The starting design is a nanobody (VHH) that sits mainly against the strands and adjoining loops of its target, a bacterial YdhG-like domain-containing protein.

Target sequence: MEERKQIFYQIKSLMKKYEPSLVARSDFDSRYELWSEKEIEIDGRKRKEFYFAGLIIQSNYVGFYFMPIYTDASLKDIFESELLSTLKGKSCFHIKKLDKKLLTQIKKSLEIGFKLYKKRGWV

Starting design: QVQLVETGGGLVQPGGSLRLSCTASGFTFRDSTMNWVRQAPGKGLEWLSGIMFAGFEEYYADSVKGRFTISRDNAKNTLYLQMNSLQPDDTAVYFCAKSRESDFESGRNGDFDIWGQGTQVTVSS

In silico complex, binder last:
């Protein structure tokens, strides 16, 4: 519990700098999520909101949910192995332990994902 | 107040199609990972499909992959299951269910905190 709260707040501190460009639609002690509210079109569908990334304290890990890797699987080729080793499914990173190396990799992934969103006009 | 209501079940011939709907109320639907689960006569619960919160990332059991498609409309608080190429073995009560945790593994592992009452699907010639 306490370790997961520490993990949560360490990653949240990296994410806060993307506000207000991205909007924190959830901001609770156990859940923090950033959305774009820019009207965009993806695969022929109009959207008034689009998920970027989120943190949720789960029973055994902190979930780091990262939409950029779901929208562009080629990001797996440039993300580092420690971060990728926590990946479950397509975009769900299960963070059980957080050291400085992994935190640095998460920071870099956020920067890459945000740049991708800007390049695509999604934020 | 918290409620999931399934509709769209019925009788269909083998090879046919049905589209199930599940309307949610009393919780923040777009923050929830949602699932379809079925129970065939005399059998246990079988998880079929899940869709992550915010409408991204979909998962399917091998038994329905390629035939069933899960989707959601967050604006309407509605979960859908498009079922194609139905066979008699698909006869069951179909439930929508909310994962307790907002992750696909919680639903696939059968950890649900909100259930619908179910809708009967019968595949018979």
């Amino acid at each position: 519990m306490e370790e997961r709260k520490q993990i949560f707040y360490q990653i949240k501190s990296l994410m806060k700098k993307y506000e207000p460009s991205l909007v924190a639609r959830s901001d609770f002690d156990s859940r923090y999520e950033l959305w774009s509210e820019k009207e965009i079109e993806i695969d022929g569908r109009k959207r008034k909101e689009f998920y970027f990334a989120g943190l949720i304290i789960q029973s055994n890990y902190v979930g780091f949910y990262f939409m950029p890797i779901y929208t562009d699987a080629s990001l797996k080729d440039i993300f580092e192995s420690e971060l990728l080793s926590t990946l479950k499914g397509k975009s769900c990173f299960h963070i059980k332990k957080l050291d400085k190396k992994l935190l640095t990799q998460i920071k870099k992934s956020l920067e890459i994902g945000f740049k991708l969103y800007k390049k695509r006009g999604w934020v | 107040q918290v409620q999931l209501v399934e509709t769209g079940g019925g009788l269909v011939q083998p090879g046919g199609s049905l589209r199930l709907s599940c309307t949610a109320s009393g919780f923040t639907f777009r923050d929830s990972t949602m699932n379809w689960v079925r129970q065939a006569p005399g059998k246990g619960l079988e998880w079929l499909s899940g869709i992550m919160f915010a409408g991204f990332e979909e998962y399917y059991a091998d038994s329905v992959k390629g035939r069933f498609t899960i989707s959601r409309d967050n604006a309407k608080n509605t979960l859908y299951l498009q079922m194609n190429s139905l066979q008699p073995d698909d006869t069951a009560v179909y439930f929508c269910a909310k994962s307790r945790e907002s992750d696909f593994e919680s639903g696939r592992n059968g950890d649900f905190d909100i259930w619908g009452q179910g809708t009967q699907v019968t595949v018979s010639s």

All structures and binding effects are computed predictions, with no experimental measurement behind them. Numbering is sequential along each chain and follows no antibody scheme.

In the binder's CDR2, Met52, Phe53, Ala54 and Phe56 cover a largely aromatic target patch that includes Trp35, Tyr51, Tyr65, Met67 and Tyr70. CDR1 places Asp31 against target Arg31, and CDR3 adds hydrogen bonds from Glu101, Ser102 and Asp103.

Round 1 concerns A54M, which leaves predicted binding about unchanged. Ala54 touches target Trp35 and Tyr51, whereas methionine keeps only Tyr51, and binder Phe56 shifts from target Tyr51 to Arg47 and Phe50. Contacts appear merely redistributed, and the starting sequence remains the working design.

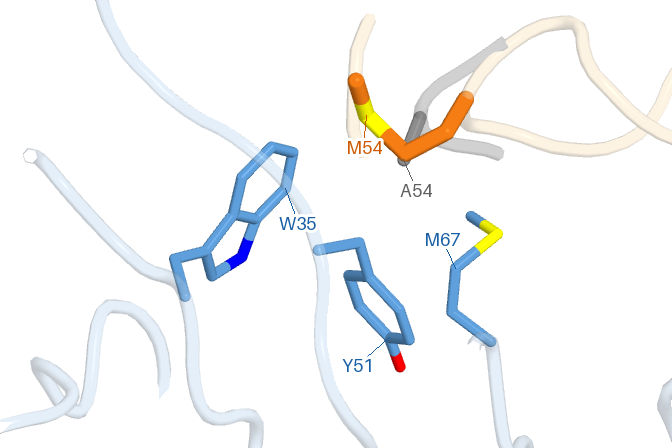
A54M beside target Trp35, Tyr51 and Met67, with the old side chain gray, the new one orange and target residues blue. The close-ups each come from a single predicted structure, whose polar contacts are dashed; some don't hold up in repeat predictions, and the text doesn't count them.

Round 2 assesses A54H, and the variant is predicted to bind more strongly than the working design. Histidine keeps alanine's contacts with target Trp35 and Tyr51 and also reaches Met67, while binder Phe56 trades target Tyr70 for Trp35 and Phe50. A flat ring plausibly suits this aromatic patch well enough to outweigh hydrogen bonds lost by binder Glu57 and Asp103. A54H is carried forward.

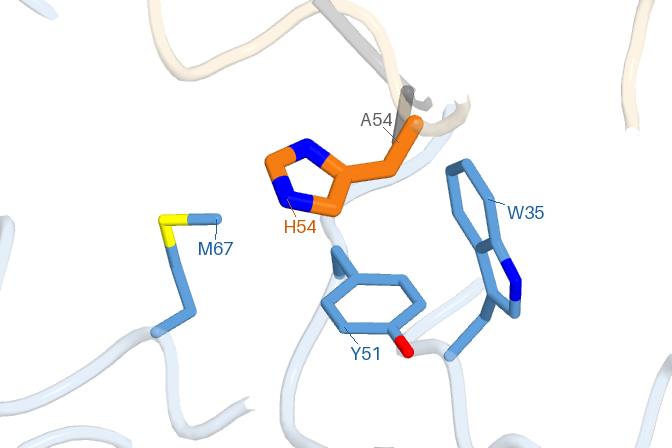
A54H with target Trp35, Tyr51 and Met67.

In round 3, the binder with H54V is expected to bind far less avidly than the working design. Histidine lies against target Trp35, Tyr51 and Met67, but the valine variant cannot be placed reliably. Branching next to the backbone may fit poorly here.

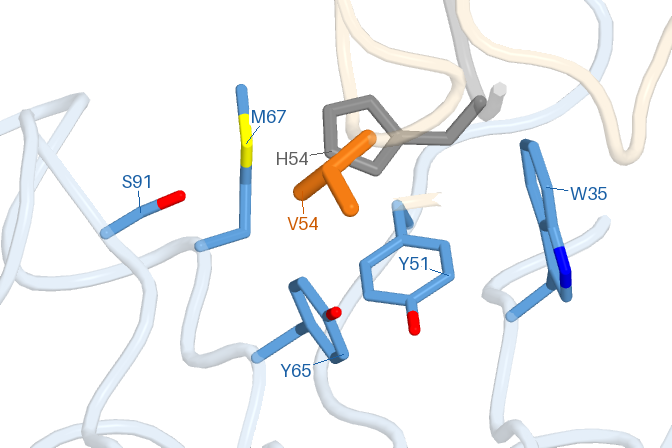
H54V near target Trp35, Tyr51, Tyr65 and Met67.

Should the binder carry F53L, as in round 4, its predicted affinity falls sharply. Leucine keeps phenylalanine's contacts with target Tyr51 and Tyr65 but misses target Ile56, and binder His54 loses target Trp35. The site seems to need the reach and shape of the ring as well as its hydrophobicity.

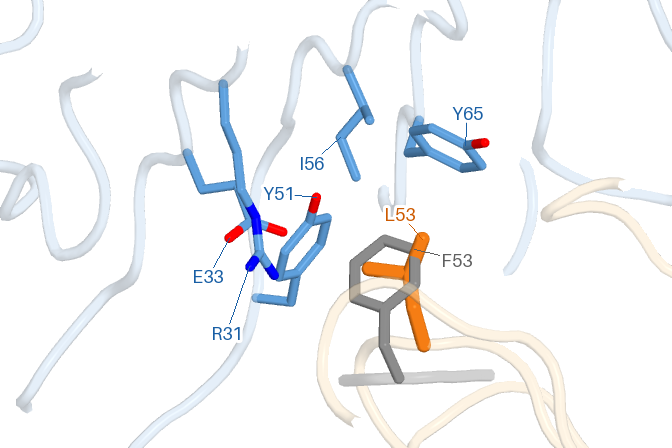
F53L among target Tyr51, Ile56 and Tyr65.

If we introduce E57F and S102G in round 5, we see much looser modelled binding. Phe57 keeps target Tyr70 and adds Met67, but cannot make glutamate's hydrogen bond to target Ser91. Binder Tyr59 also loses its bond to the target Lys90 backbone. Gly102 replaces serine's glancing contacts with a backbone hydrogen bond to target Gln58. Lost polar anchors or a floppier CDR3 could be responsible, and neither substitution is kept.

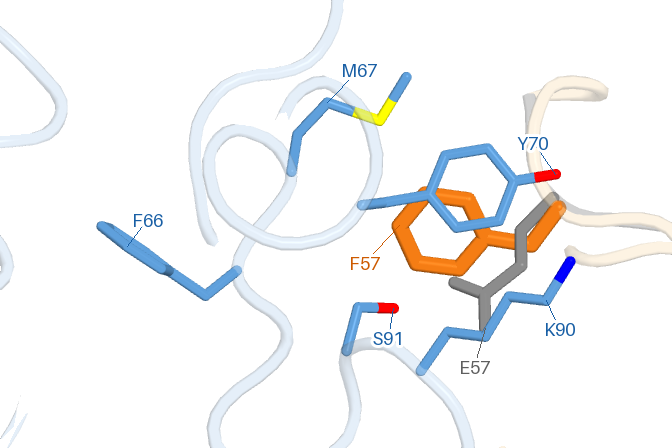
E57F with target Met67, Tyr70, Lys90 and Ser91.

Round 6 turns to H54R with F56E, a pair that badly hurts predicted binding. His54 and Phe56 both rest on target Trp35, Tyr51 and Met67, and without them no dependable arrangement of the complex emerges. Burying charges on this patch is probably costly, although the share of each substitution is unknown.

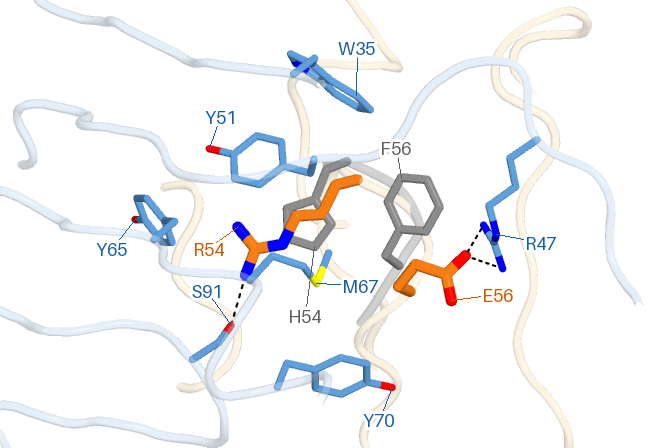
H54R and F56E near target Trp35, Arg47, Tyr51, Met67 and Tyr70.

Round 7 assesses D31L with F56I, and the variant is computed to bind more strongly than the working design. Leu31 retains the packing and backbone hydrogen bond with target Arg31, giving up aspartate's salt bridge but removing a negative charge near target Glu33. At binder position 56, isoleucine keeps target Phe50, Tyr51 and Met67, leaves Trp35 and Arg47, and adds packing against Tyr70. Either reduced repulsion or a better nonpolar fit could explain the gain. Both substitutions are carried forward.

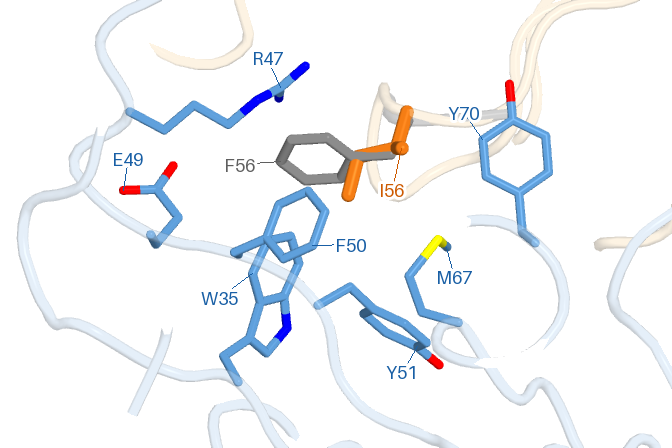
F56I among target Trp35, Arg47, Phe50, Tyr51, Met67 and Tyr70.

In round 8, the binder with H54I is expected to bind far less avidly than the working design. Without histidine's ring on the aromatic patch, the model finds no trustworthy placement. Isoleucine, like valine, branches at the beta carbon, and the tolerance of unbranched methionine suggests a problem of shape more than size.

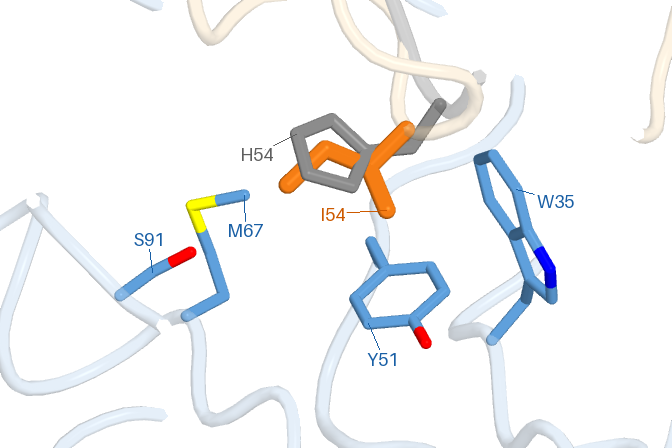
H54I beside target Trp35, Tyr51, Met67 and Ser91.

Should the binder carry L31F and F53R, as in round 9, its predicted affinity falls. Phe31 gains target Phe28 but loses the backbone hydrogen bond to target Arg31. Arg53 forms a salt bridge with target Glu33 and hydrogen-bonds to Tyr51, on which phenylalanine packs, but brings its charge close to target Arg31. Repulsion and lost aromatic packing may outweigh the new polar contacts here and elsewhere, and the pair is dropped.

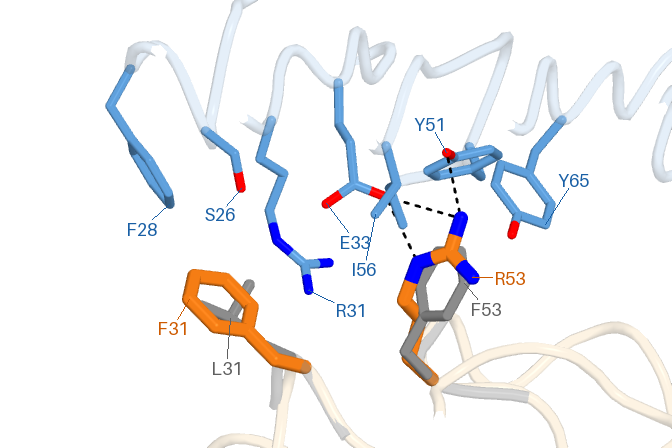
L31F and F53R with target Phe28, Arg31, Glu33 and Tyr51.

If we introduce M52W in round 10, modelled binding loosens. Tryptophan keeps methionine's contact with target Tyr65 and adds Cys92, while binder Glu58 loses its backbone hydrogen bond to target Lys90. The bulky ring may displace the neighbouring stretch of CDR2.

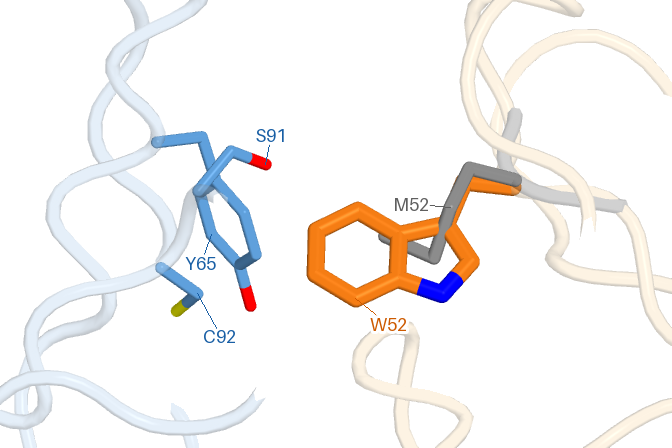
M52W near target Tyr65, Ser91 and Cys92.

Round 11 concerns E58D with E101Y, which together hurt predicted binding. Asp58 lacks the backbone hydrogen bond to target Lys90. Tyr101 only leans on target Ser59, whereas glutamate bonds to both its side chain and backbone and touches target Gln58. Binder Ile56 and Asp103 also lose hydrogen bonds, so a thinner polar network is the likely cause, though neither substitution is isolated.

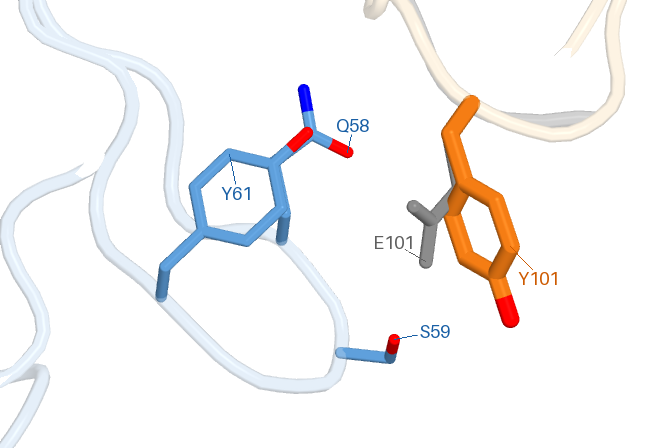
E101Y with target Gln58, Ser59 and Tyr61.

Round 12 assesses S102A, and the variant is predicted to bind more strongly than the working design. Serine's hydrogen bonds to target Arg31 and Tyr65 give way to a methyl group against target Ile56, and binder Phe104 gains target Gly89. Binder Ile56, Glu58 and Asp103 lose hydrogen bonds too, so the contacts explain the gain only partly. A small nonpolar group may be cheaper to bury here than a hydroxyl. S102A is carried forward.

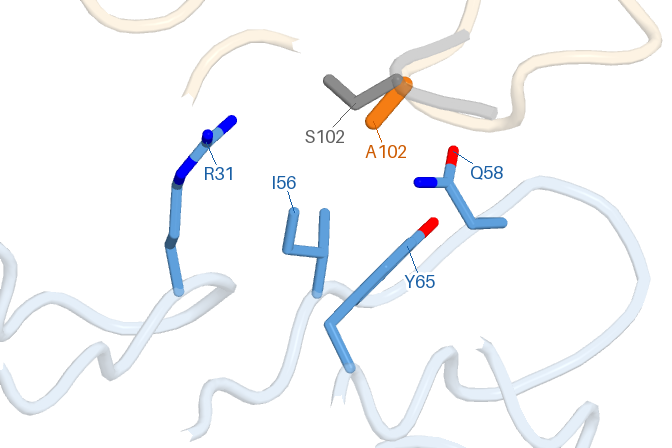
S102A among target Arg31, Ile56, Gln58 and Tyr65.

In round 13, the binder with G107A and N109D is expected to bind less avidly than the working design. Neither CDR3 position holds a lasting contact with the target before or after. Binder Phe104 loses target Gly89 while binder Asp103 regains a hydrogen bond to target Tyr61, suggesting an indirect effect on loop shape.

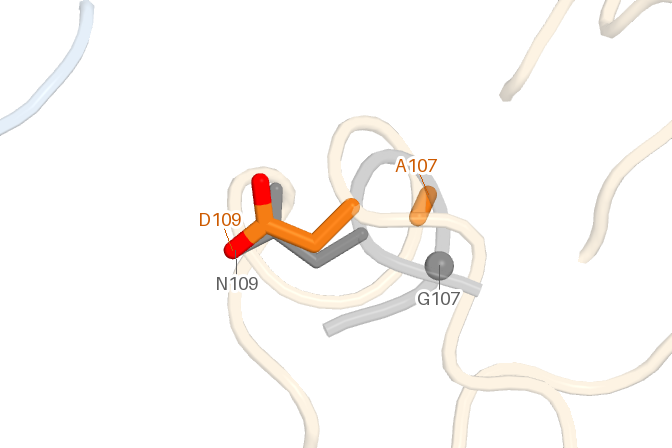
G107A and N109D, with no target residue close enough to draw.

Should the binder carry F104Y, as in round 14, its predicted affinity holds about steady. Both rings rest on target Gly89, and the added hydroxyl finds no evident partner. The working design keeps phenylalanine.

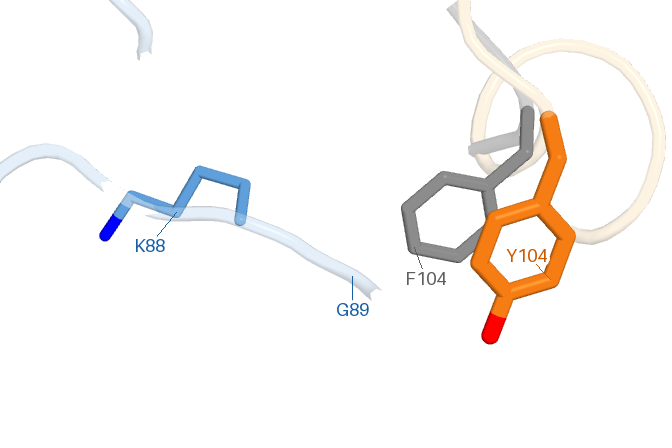
F104Y beside target Lys88 and Gly89.

If we introduce E58Q in round 15, modelled binding stays much the same. Binder Glu58 now only grazes target Lys90, and glutamine makes no persistent contact, so the charge seems to matter little. Binder Arg30 gains a hydrogen bond to the target Arg25 backbone without evident benefit, and the substitution is not kept.

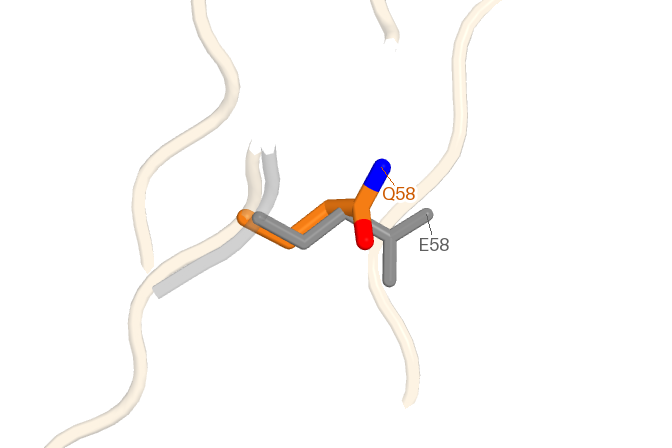
E58Q, with no target residue near enough to show.

Round 16 turns to H54P, which severely hurts predicted binding. Histidine's packing on target Trp35, Tyr51 and Met67 gives way to a complex too uncertain to interpret. Proline removes the aromatic ring and restricts the backbone, which may distort CDR2.

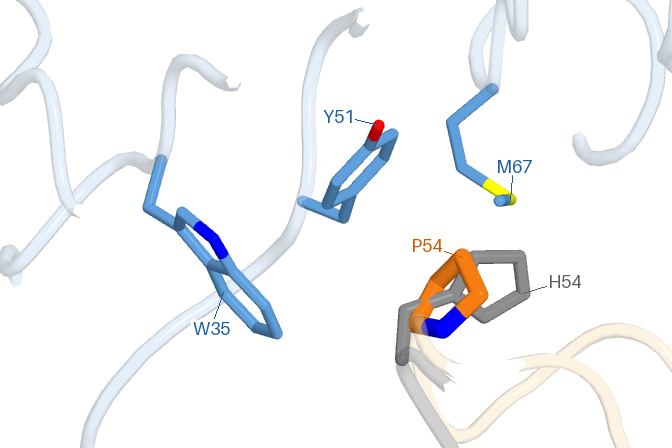
H54P with target Trp35, Tyr51 and Met67.

The best design overall is that of round 12, carrying D31L, A54H, F56I and S102A. It is predicted to bind far better than the start, with moderate confidence in the modelled interface.

Final design: QVQLVETGGGLVQPGGSLRLSCTASGFTFRLSTMNWVRQAPGKGLEWLSGIMFHGIEEYYADSVKGRFTISRDNAKNTLYLQMNSLQPDDTAVYFCAKSREADFESGRNGDFDIWGQGTQVTVSS

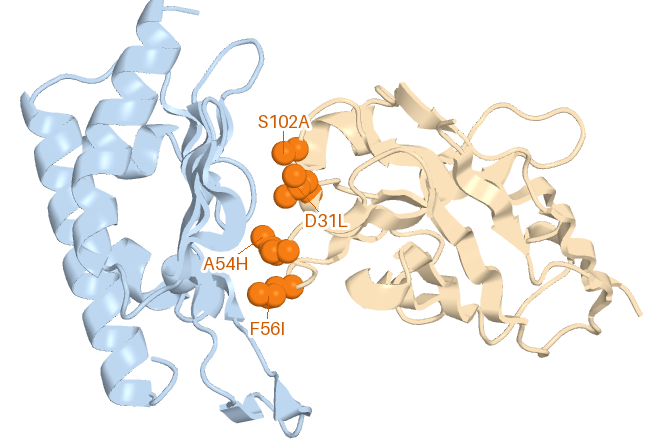
The final complex, with the target pale blue, the binder pale orange and side chains that differ from the start as orange spheres.

The predictions favor a binder whose CDR2 fits closely over the target's aromatic patch: methionine at 52, phenylalanine at 53 against target Tyr51, Ile56 and Tyr65, and histidine at 54 against target Trp35, Tyr51 and Met67. They also favor alanine at binder position 102 and the nonpolar pair of leucine at 31 and isoleucine at 56, tested only together. Binder Glu57 and Glu101 appear worth keeping for their hydrogen bonds to target Ser91 and Ser59, although each is replaced only alongside another substitution. Conservative changes at binder positions 58 and 104 offer no predicted gain. The predictions disfavor beta-branched residues or proline at 54, leucine at 53, tryptophan at 52, and the tested combinations that put charge at 53, 54 or 56 or alter CDR3 at 107 and 109.